Mutations in a minibinder against a DUF2442 domain

The target is a DUF2442 domain-containing protein from Magnetospirillum sp. LM-5.

Target sequence: MCPQAVSEGDRAVAVSPAVRPATSWRIAAVRPLADYRIWVRFNDGREGVVDMADLVNSPEAGLFSSLTDTALFDRAFLLHGAVTWPNGLDLAPDALYDLLKGRTECRLSP

Starting binder sequence: GPNLLLAILLSLRNPKKLPEKFVKIFRYMFSPSEEARKLIKKYRKEIIKIFKKQGLESKEEIKEYLIENHAPNSAKYFVEVLYENQ

Co-folded model of the target and the binder:
């Protein structure tokens, strides 16, 4: 297991090592962006931007409200093909895959 | 689609028991939203029945399935809420 976040000053792209045969809807790369967005690329090459601002800033965010701290948000990495943060939060890659079908952007809501 | 949990839920012949916002919550995340917690608890029996039809009858079986086929940390949270006070 090698979650990888690199680089200072620019947001890093984390790439998951291949652990098992690639399922198309698992995420192969993630890059945190400004304004609570992440860029993701899936194993089949689908990619897009996931806007999390509404989710993390919602009064109903629960533990996701911790991601308003951009130092934590920027430490996104991949675990088992899912975008994950060091506090243990993750997002379902299959759900993101469906949201980005035929789109380059989607917005998560609480 | 590629969302196996969503595909299981959509195969139900009685979609009135799983309203669209519940499907949306499963689709995006199972994490600690109060709305998601309320919906998981509200539909607990139906959710367990869905997994039972797939041969997943215990908390641990469901957890292992969701870890393997979904997102590991969200799967653990979902199962804890599903079996809360059970």
């Amino acid at each position: 297991m090698c979650p990888q976040a690199v680089s200072e000053g620019d947001r890093a792209v984390a790439v998951s090592p291949a652990v098992r045969p690639a399922t198309s809807w698992r995420i192969a790369a993630v890059r945190p962006l400004a304004d609570y967005r992440i860029w993701v690329r899936f194993n089949d090459g689908r990619e897009g931007v996931v806007d999390m601002a509404d989710l993390v800033n919602s009064p109903e965010a629960g533990l996701f409200s911790s991601l308003t701290d951009t130092a934590l948000f920027d430490r996104a990495f991949l675990l088992h093909g899912a975008v994950t943060w060091p506090n243990g939060l993750d997002l379902a890659p299959d759900a993101l895959y469906d949201l980005l079908k035929g789109r380059t952007e989607c917005r998560l809501s609480p | 689609g590629p969302n196996l949990l969503l595909a299981i839920l959509l195969s139900l012949r009685n979609p009135k028991k799983l309203p669209e916002k519940f499907v949306k919550i499963f689709r995006y995340m199972f994490s600690p939203s109060e709305e998601a917690r309320k919906l998981i608890k509200k539909y607990r029996k139906e959710i367990i029945k869905i997994f039972k039809k797939q041969g997943l009858e215990s908390k641990e079986e469901i957890k292992e399935y969701l870890i393997e086929n979904h997102a590991p940390n969200s799967a653990k949270y979902f199962v804890e809420v599903l079996y809360e006070n059970q």

All structures and binding outcomes described here come from computation, and none has been measured.

The first mutant changes the binder from E to K at position 34 and S to H at position 74. Here the pair lowers predicted binding. In the starting design, which serves as the parent sequence, E34 only grazes the target's E60, while S74 hydrogen bonds to the target's D90 through both backbone and side chain. The mutant cannot be placed reliably on the target. Histidine may be too bulky to replace the serine hydroxyl, though neither mutation is tested alone.

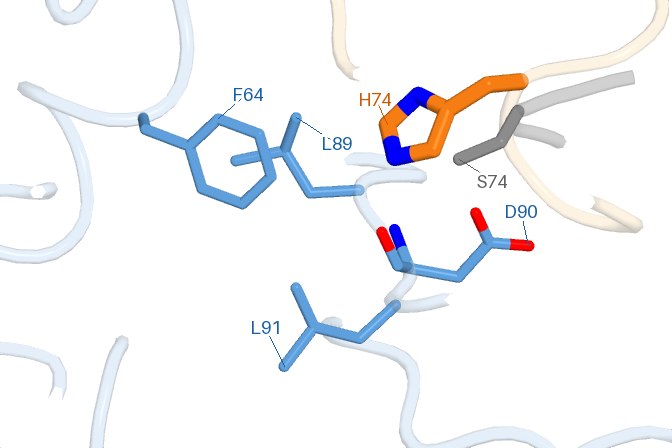
S to H at position 74 near the target's D90, with the old side chain gray, the new one orange and target residues blue. Each close-up shows one of several predicted models, with close polar atoms joined by dashes; the text counts only contacts that most of the models share.

The second mutant combines P to Y at position 2, N to M at position 3 and H to Y at position 70. The model suggests that these leave affinity lower than before, with no dependable bound structure. In the parent, P2 rests on the target's W25, and N3 and H70 both hydrogen bond to its D94. Replacing both donors at once may leave that carboxylate poorly satisfied.

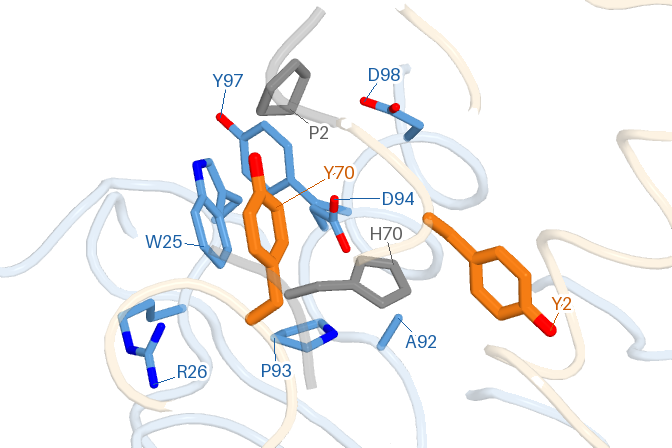
H to Y at position 70 and P to Y at position 2, with the target's W25, A92 and D94.

The thing to know about the third mutant, N to M at position 73, is that it weakens the predicted interaction. N73, in the binder's fifth helix, lies against the target's G88 and D90, and its side chain hydrogen bonds to the G88 backbone. Methionine has no amide to make that bond, which may be why its placement is uncertain.

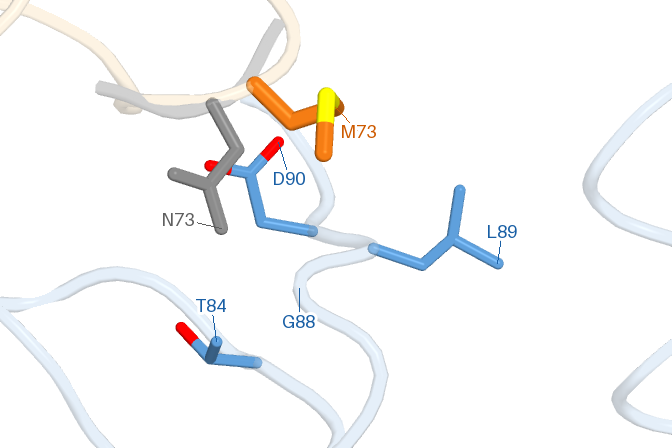
N to M at position 73 beside the target's G88, L89 and D90.

The fourth mutant has E to Q at position 68, H to Q at position 70 and A to S at position 71. Here predicted binding falls, and no trustworthy complex emerges. The parent's E68 bonds to the target's R26 through its backbone, while H70 and A71 sit against the target's A92. Glutamine and serine may cover that methyl group less well.

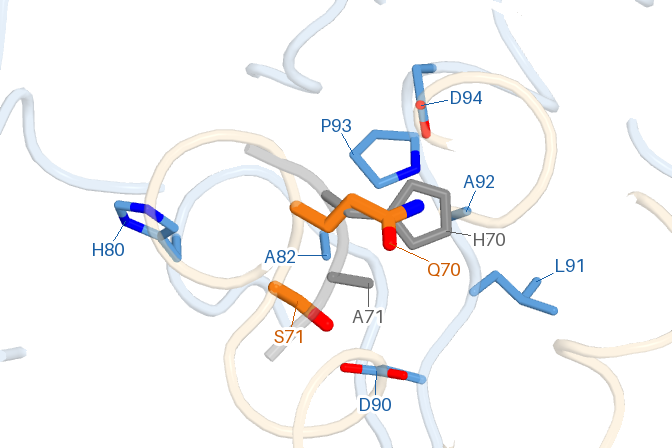
A to S at position 71 and H to Q at position 70 near the target's A92 and D94.

For the fifth mutant, A to M at position 71 with S to Y at position 74, the model suggests lower affinity and settles on no clear arrangement. Both original side chains are small and lie close against the target, at A92 and D90 respectively, so crowding is a plausible cause.

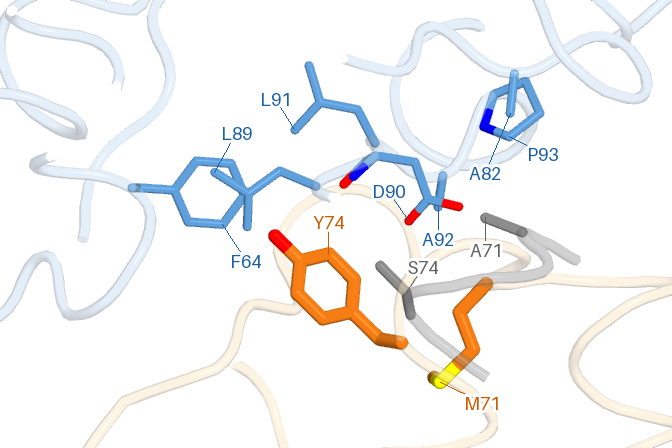
S to Y at position 74 and A to M at position 71 along the target's L89 to P93.

The sixth mutant, P to D at position 2 with E to D at position 35, is predicted to weaken the interaction, and its position on the target is unresolved. The parent's E35 hardly reaches the target's P110. Aspartate at position 2 puts a charge where proline met the target's W25 ring, which may be the greater cost.

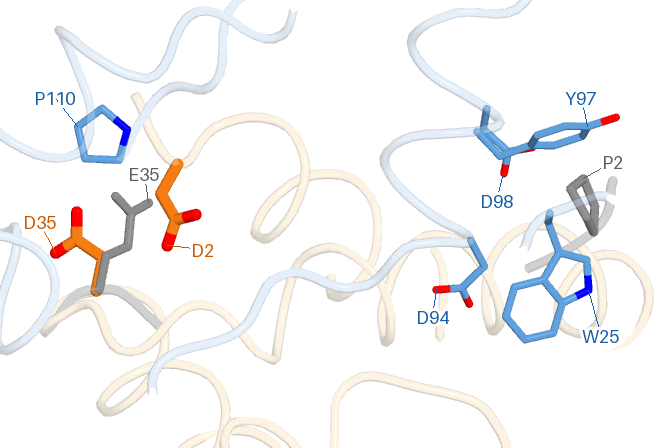
P to D at position 2 and E to D at position 35, with the target's W25, D94 and P110.

The seventh mutant brings Y to L at position 28, S to L at position 31 and P to G at position 72. Here computed binding drops, without a reliable bound structure. In the parent, Y28 skims the target's A95, L99 and nearby residues, S31 meets its F64, and P72 meets its H80. Glycine could give up that last contact and loosen the fifth helix.

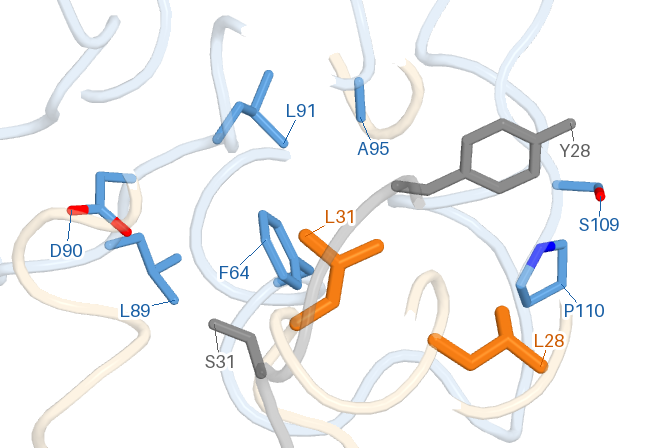
Y to L at position 28 and S to L at position 31, with the target's F64, L91 and A95.

The eighth mutant carries P to F at position 2, Y to M at position 28 and E to S at position 68. The model suggests that affinity ends up lower, and the docking is uncertain. The old contacts explain little, since Y28 touches the target only lightly, phenylalanine could in principle pack on the target's W25, and serine retains the backbone that bonds to its R26.

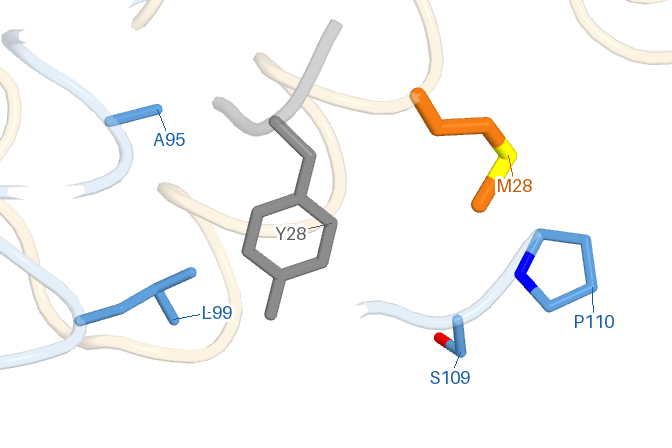
Y to M at position 28 near the target's A95, L99 and S109.

The ninth mutant has N to Y at position 3, E to H at position 68 and N to S at position 73. Together they weaken the predicted interaction and yield no convincing complex, so the starting design remains the parent sequence. The amides that bonded to the target's D94 and G88 are both gone. Serine, like methionine before it, may be unable to reproduce the geometry of N73.

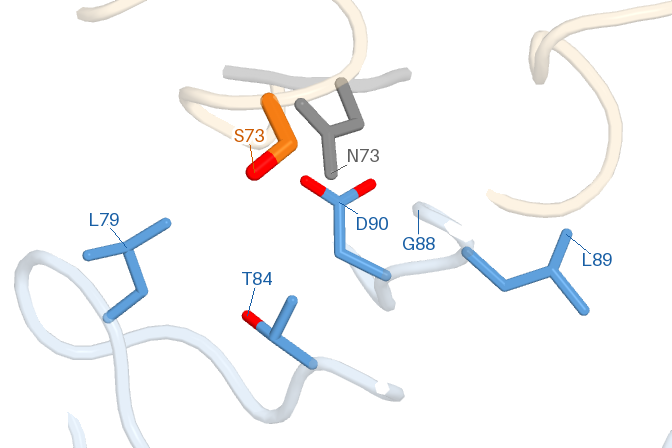
N to S at position 73 near the target's T84, G88 and D90.

The tenth mutant introduces L to I at position 5, R to Y at position 27 and S to L at position 33. Here predicted binding rises greatly, and this becomes the parent sequence. Y27, in the second helix, keeps arginine's packing on the target's A95 and adds a hydrogen bond to its D98. The loop residue L33 packs on the target's A61, whereas serine only brushed E60, and I5 just reaches the target's D94.

The binder also shifts. Its S31 leaves the target's F64, but Y28 settles on the target's A95, F30 meets L55, and K24 bonds to the S109 backbone. Broader nonpolar contact probably contributes, although no single mutation can be credited.

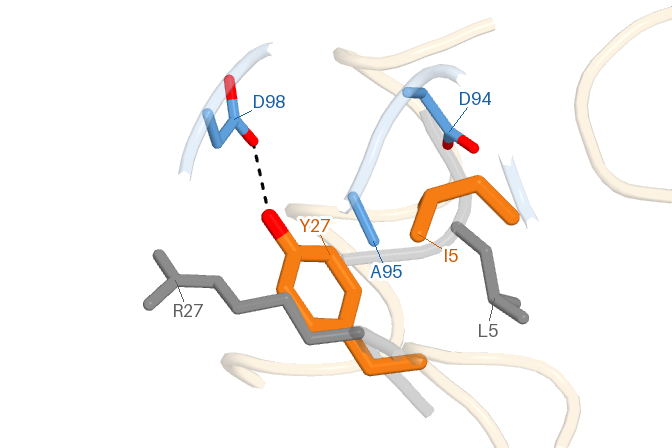
R to Y at position 27 and L to I at position 5, with the target's D94, A95 and D98.

In the eleventh mutant, the model suggests that P to N at position 15 and E to I at position 68 leave affinity higher than before, and both are carried forward. Neither residue at position 15 steadily touches the target. I68 keeps the backbone hydrogen bond to the target's R26 but gives up the salt bridge that E68 makes with it in the parent. That bridge appears dispensable, and the contacts do not explain the gain.

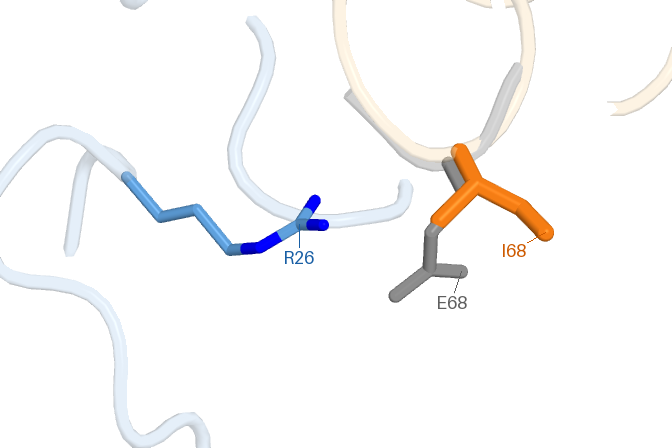
E to I at position 68 beside the target's R26.

The thing to know about the twelfth mutant, I to Q at position 5, is that it greatly weakens the predicted interaction, so isoleucine stays. Q5 packs on and hydrogen bonds to the target's D94, which I5 scarcely reached. However, the binder's K21 loses a salt bridge to the target's E60, and H70 and N73 lose packing on D94 and D90. The new bond may come at the price of a poorer fit elsewhere.

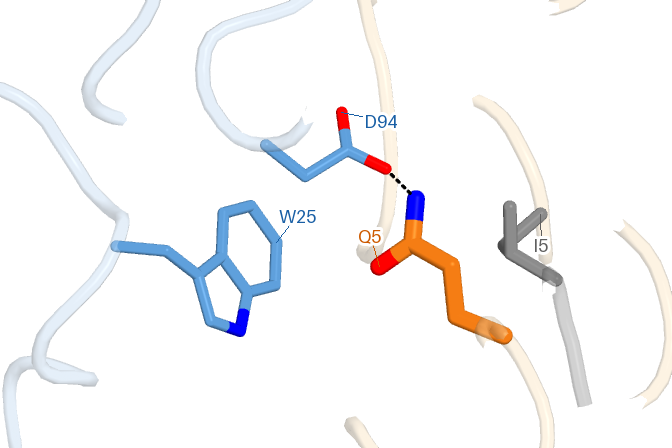
I to Q at position 5, with the target's W25 and D94.

The thirteenth mutant joins S to L at position 11, L to I at position 18 and S to T at position 31. Here predicted binding improves, giving a new parent sequence. None of these positions holds a steady contact before or after. The binder's E34 gains packing on the target's E60 while N73 loses it on D90, so the benefit may be indirect, arising from the binder's own shape.

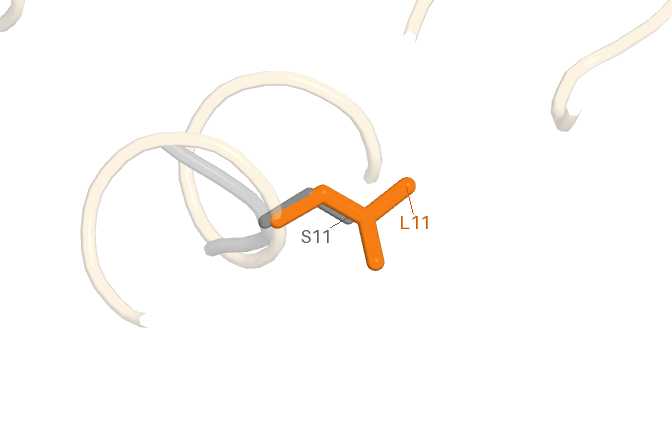
S to L at position 11, with no target residue close enough to draw.

The model suggests that the fourteenth mutant, P to F at position 32, has higher affinity, and the mutation is retained. Both residues make a backbone hydrogen bond with the target's L63 and pack on its L63, F64 and L89. Since the partners are the same, the larger nonpolar ring probably covers this hydrophobic patch more fully.

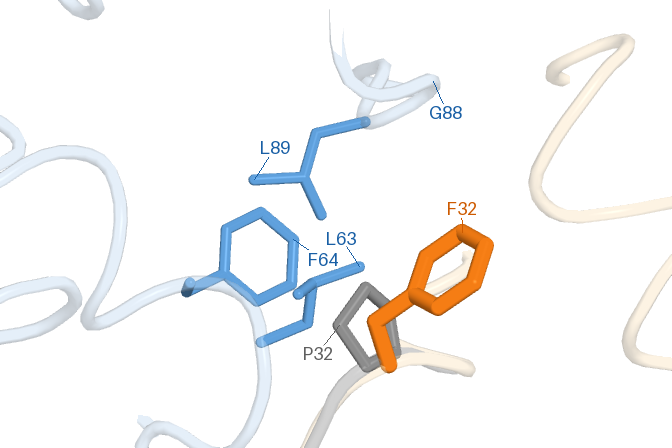
P to F at position 32 against the target's L63, F64 and L89.

The fifteenth mutant, F to Y at position 32 with L to M at position 33, sharply weakens the predicted interaction and is set aside. Y32 keeps all the partners of F32, while M33 stays on the target's F64 and P110 but trades A61 for L55. A hydroxyl may be costly among nonpolar groups, or methionine may fit less snugly than leucine; the two effects cannot be separated.

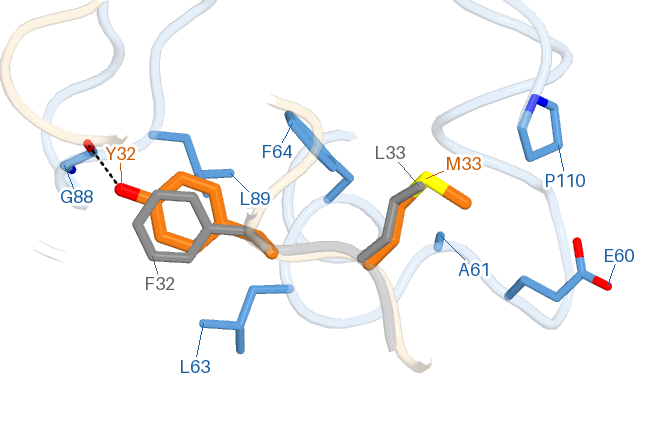
F to Y at position 32 and L to M at position 33, with the target's A61, L63, F64 and L89.

The sixteenth mutant has P to A at position 2, L to E at position 33 and H to A at position 70. Here predicted binding falls steeply, and the complex is no longer modelled with confidence. P2 has no steady contact in the parent, but L33 lies on the target's A61, F64 and P110, and H70 packs on its A92 and bonds to its D94. A charge on that nonpolar surface and the missing imidazole could each be damaging.

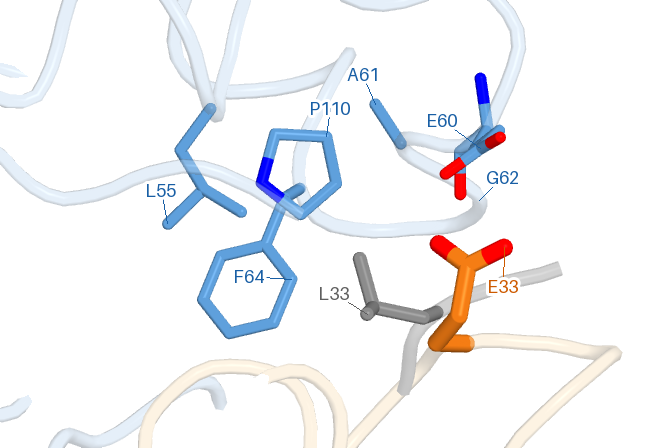
L to E at position 33 among the target's E60, A61, F64 and P110.

The best design overall is the fourteenth mutant, which has a confidently modelled interface and is predicted to bind far better than the start. It carries I5, L11, N15, I18, Y27, T31, F32, L33 and I68.

Final binder sequence: GPNLILAILLLLRNNKKIPEKFVKIFYYMFTFLEEARKLIKKYRKEIIKIFKKQGLESKEEIKEYLIINHAPNSAKYFVEVLYENQ

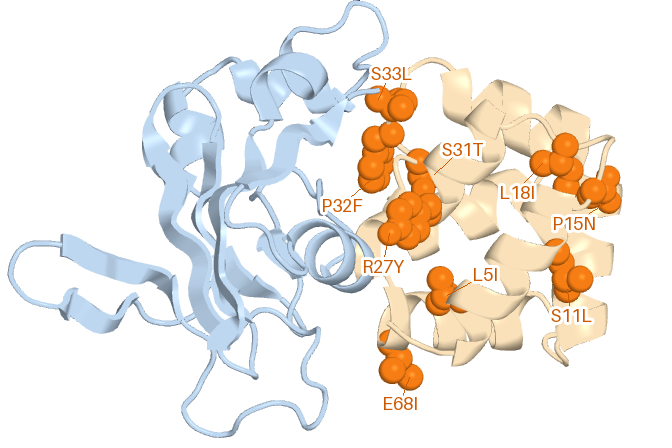
The final complex, with the target pale blue, the binder pale orange and side chains that differ from the start as orange spheres.

The predictions favor a binder that covers the target's nonpolar surface with hydrophobic side chains. F30, F32 and L33 serve the target patch around L55, L63, F64 and L89, with phenylalanine at position 32 supported by a single mutation. Y27 and Y28 lay aromatic rings on the target's A95, while K21 and K24 supply lysines for its E60 and S109. Along the target's G88 to D94, the predictions favor keeping the hydrogen bonding side chains H70, N73 and S74, together with the compact A71 and P72. Position 68 bonds through its backbone and needs no charge.

The predictions argue against glutamine at position 5, despite its added hydrogen bond, and against methionine at position 73. Less certainly, because these mutations come in groups, they disfavor bulk at positions 71 and 74, replacement of H70, a hydroxyl on the ring at position 32, and methionine or a negative charge at position 33.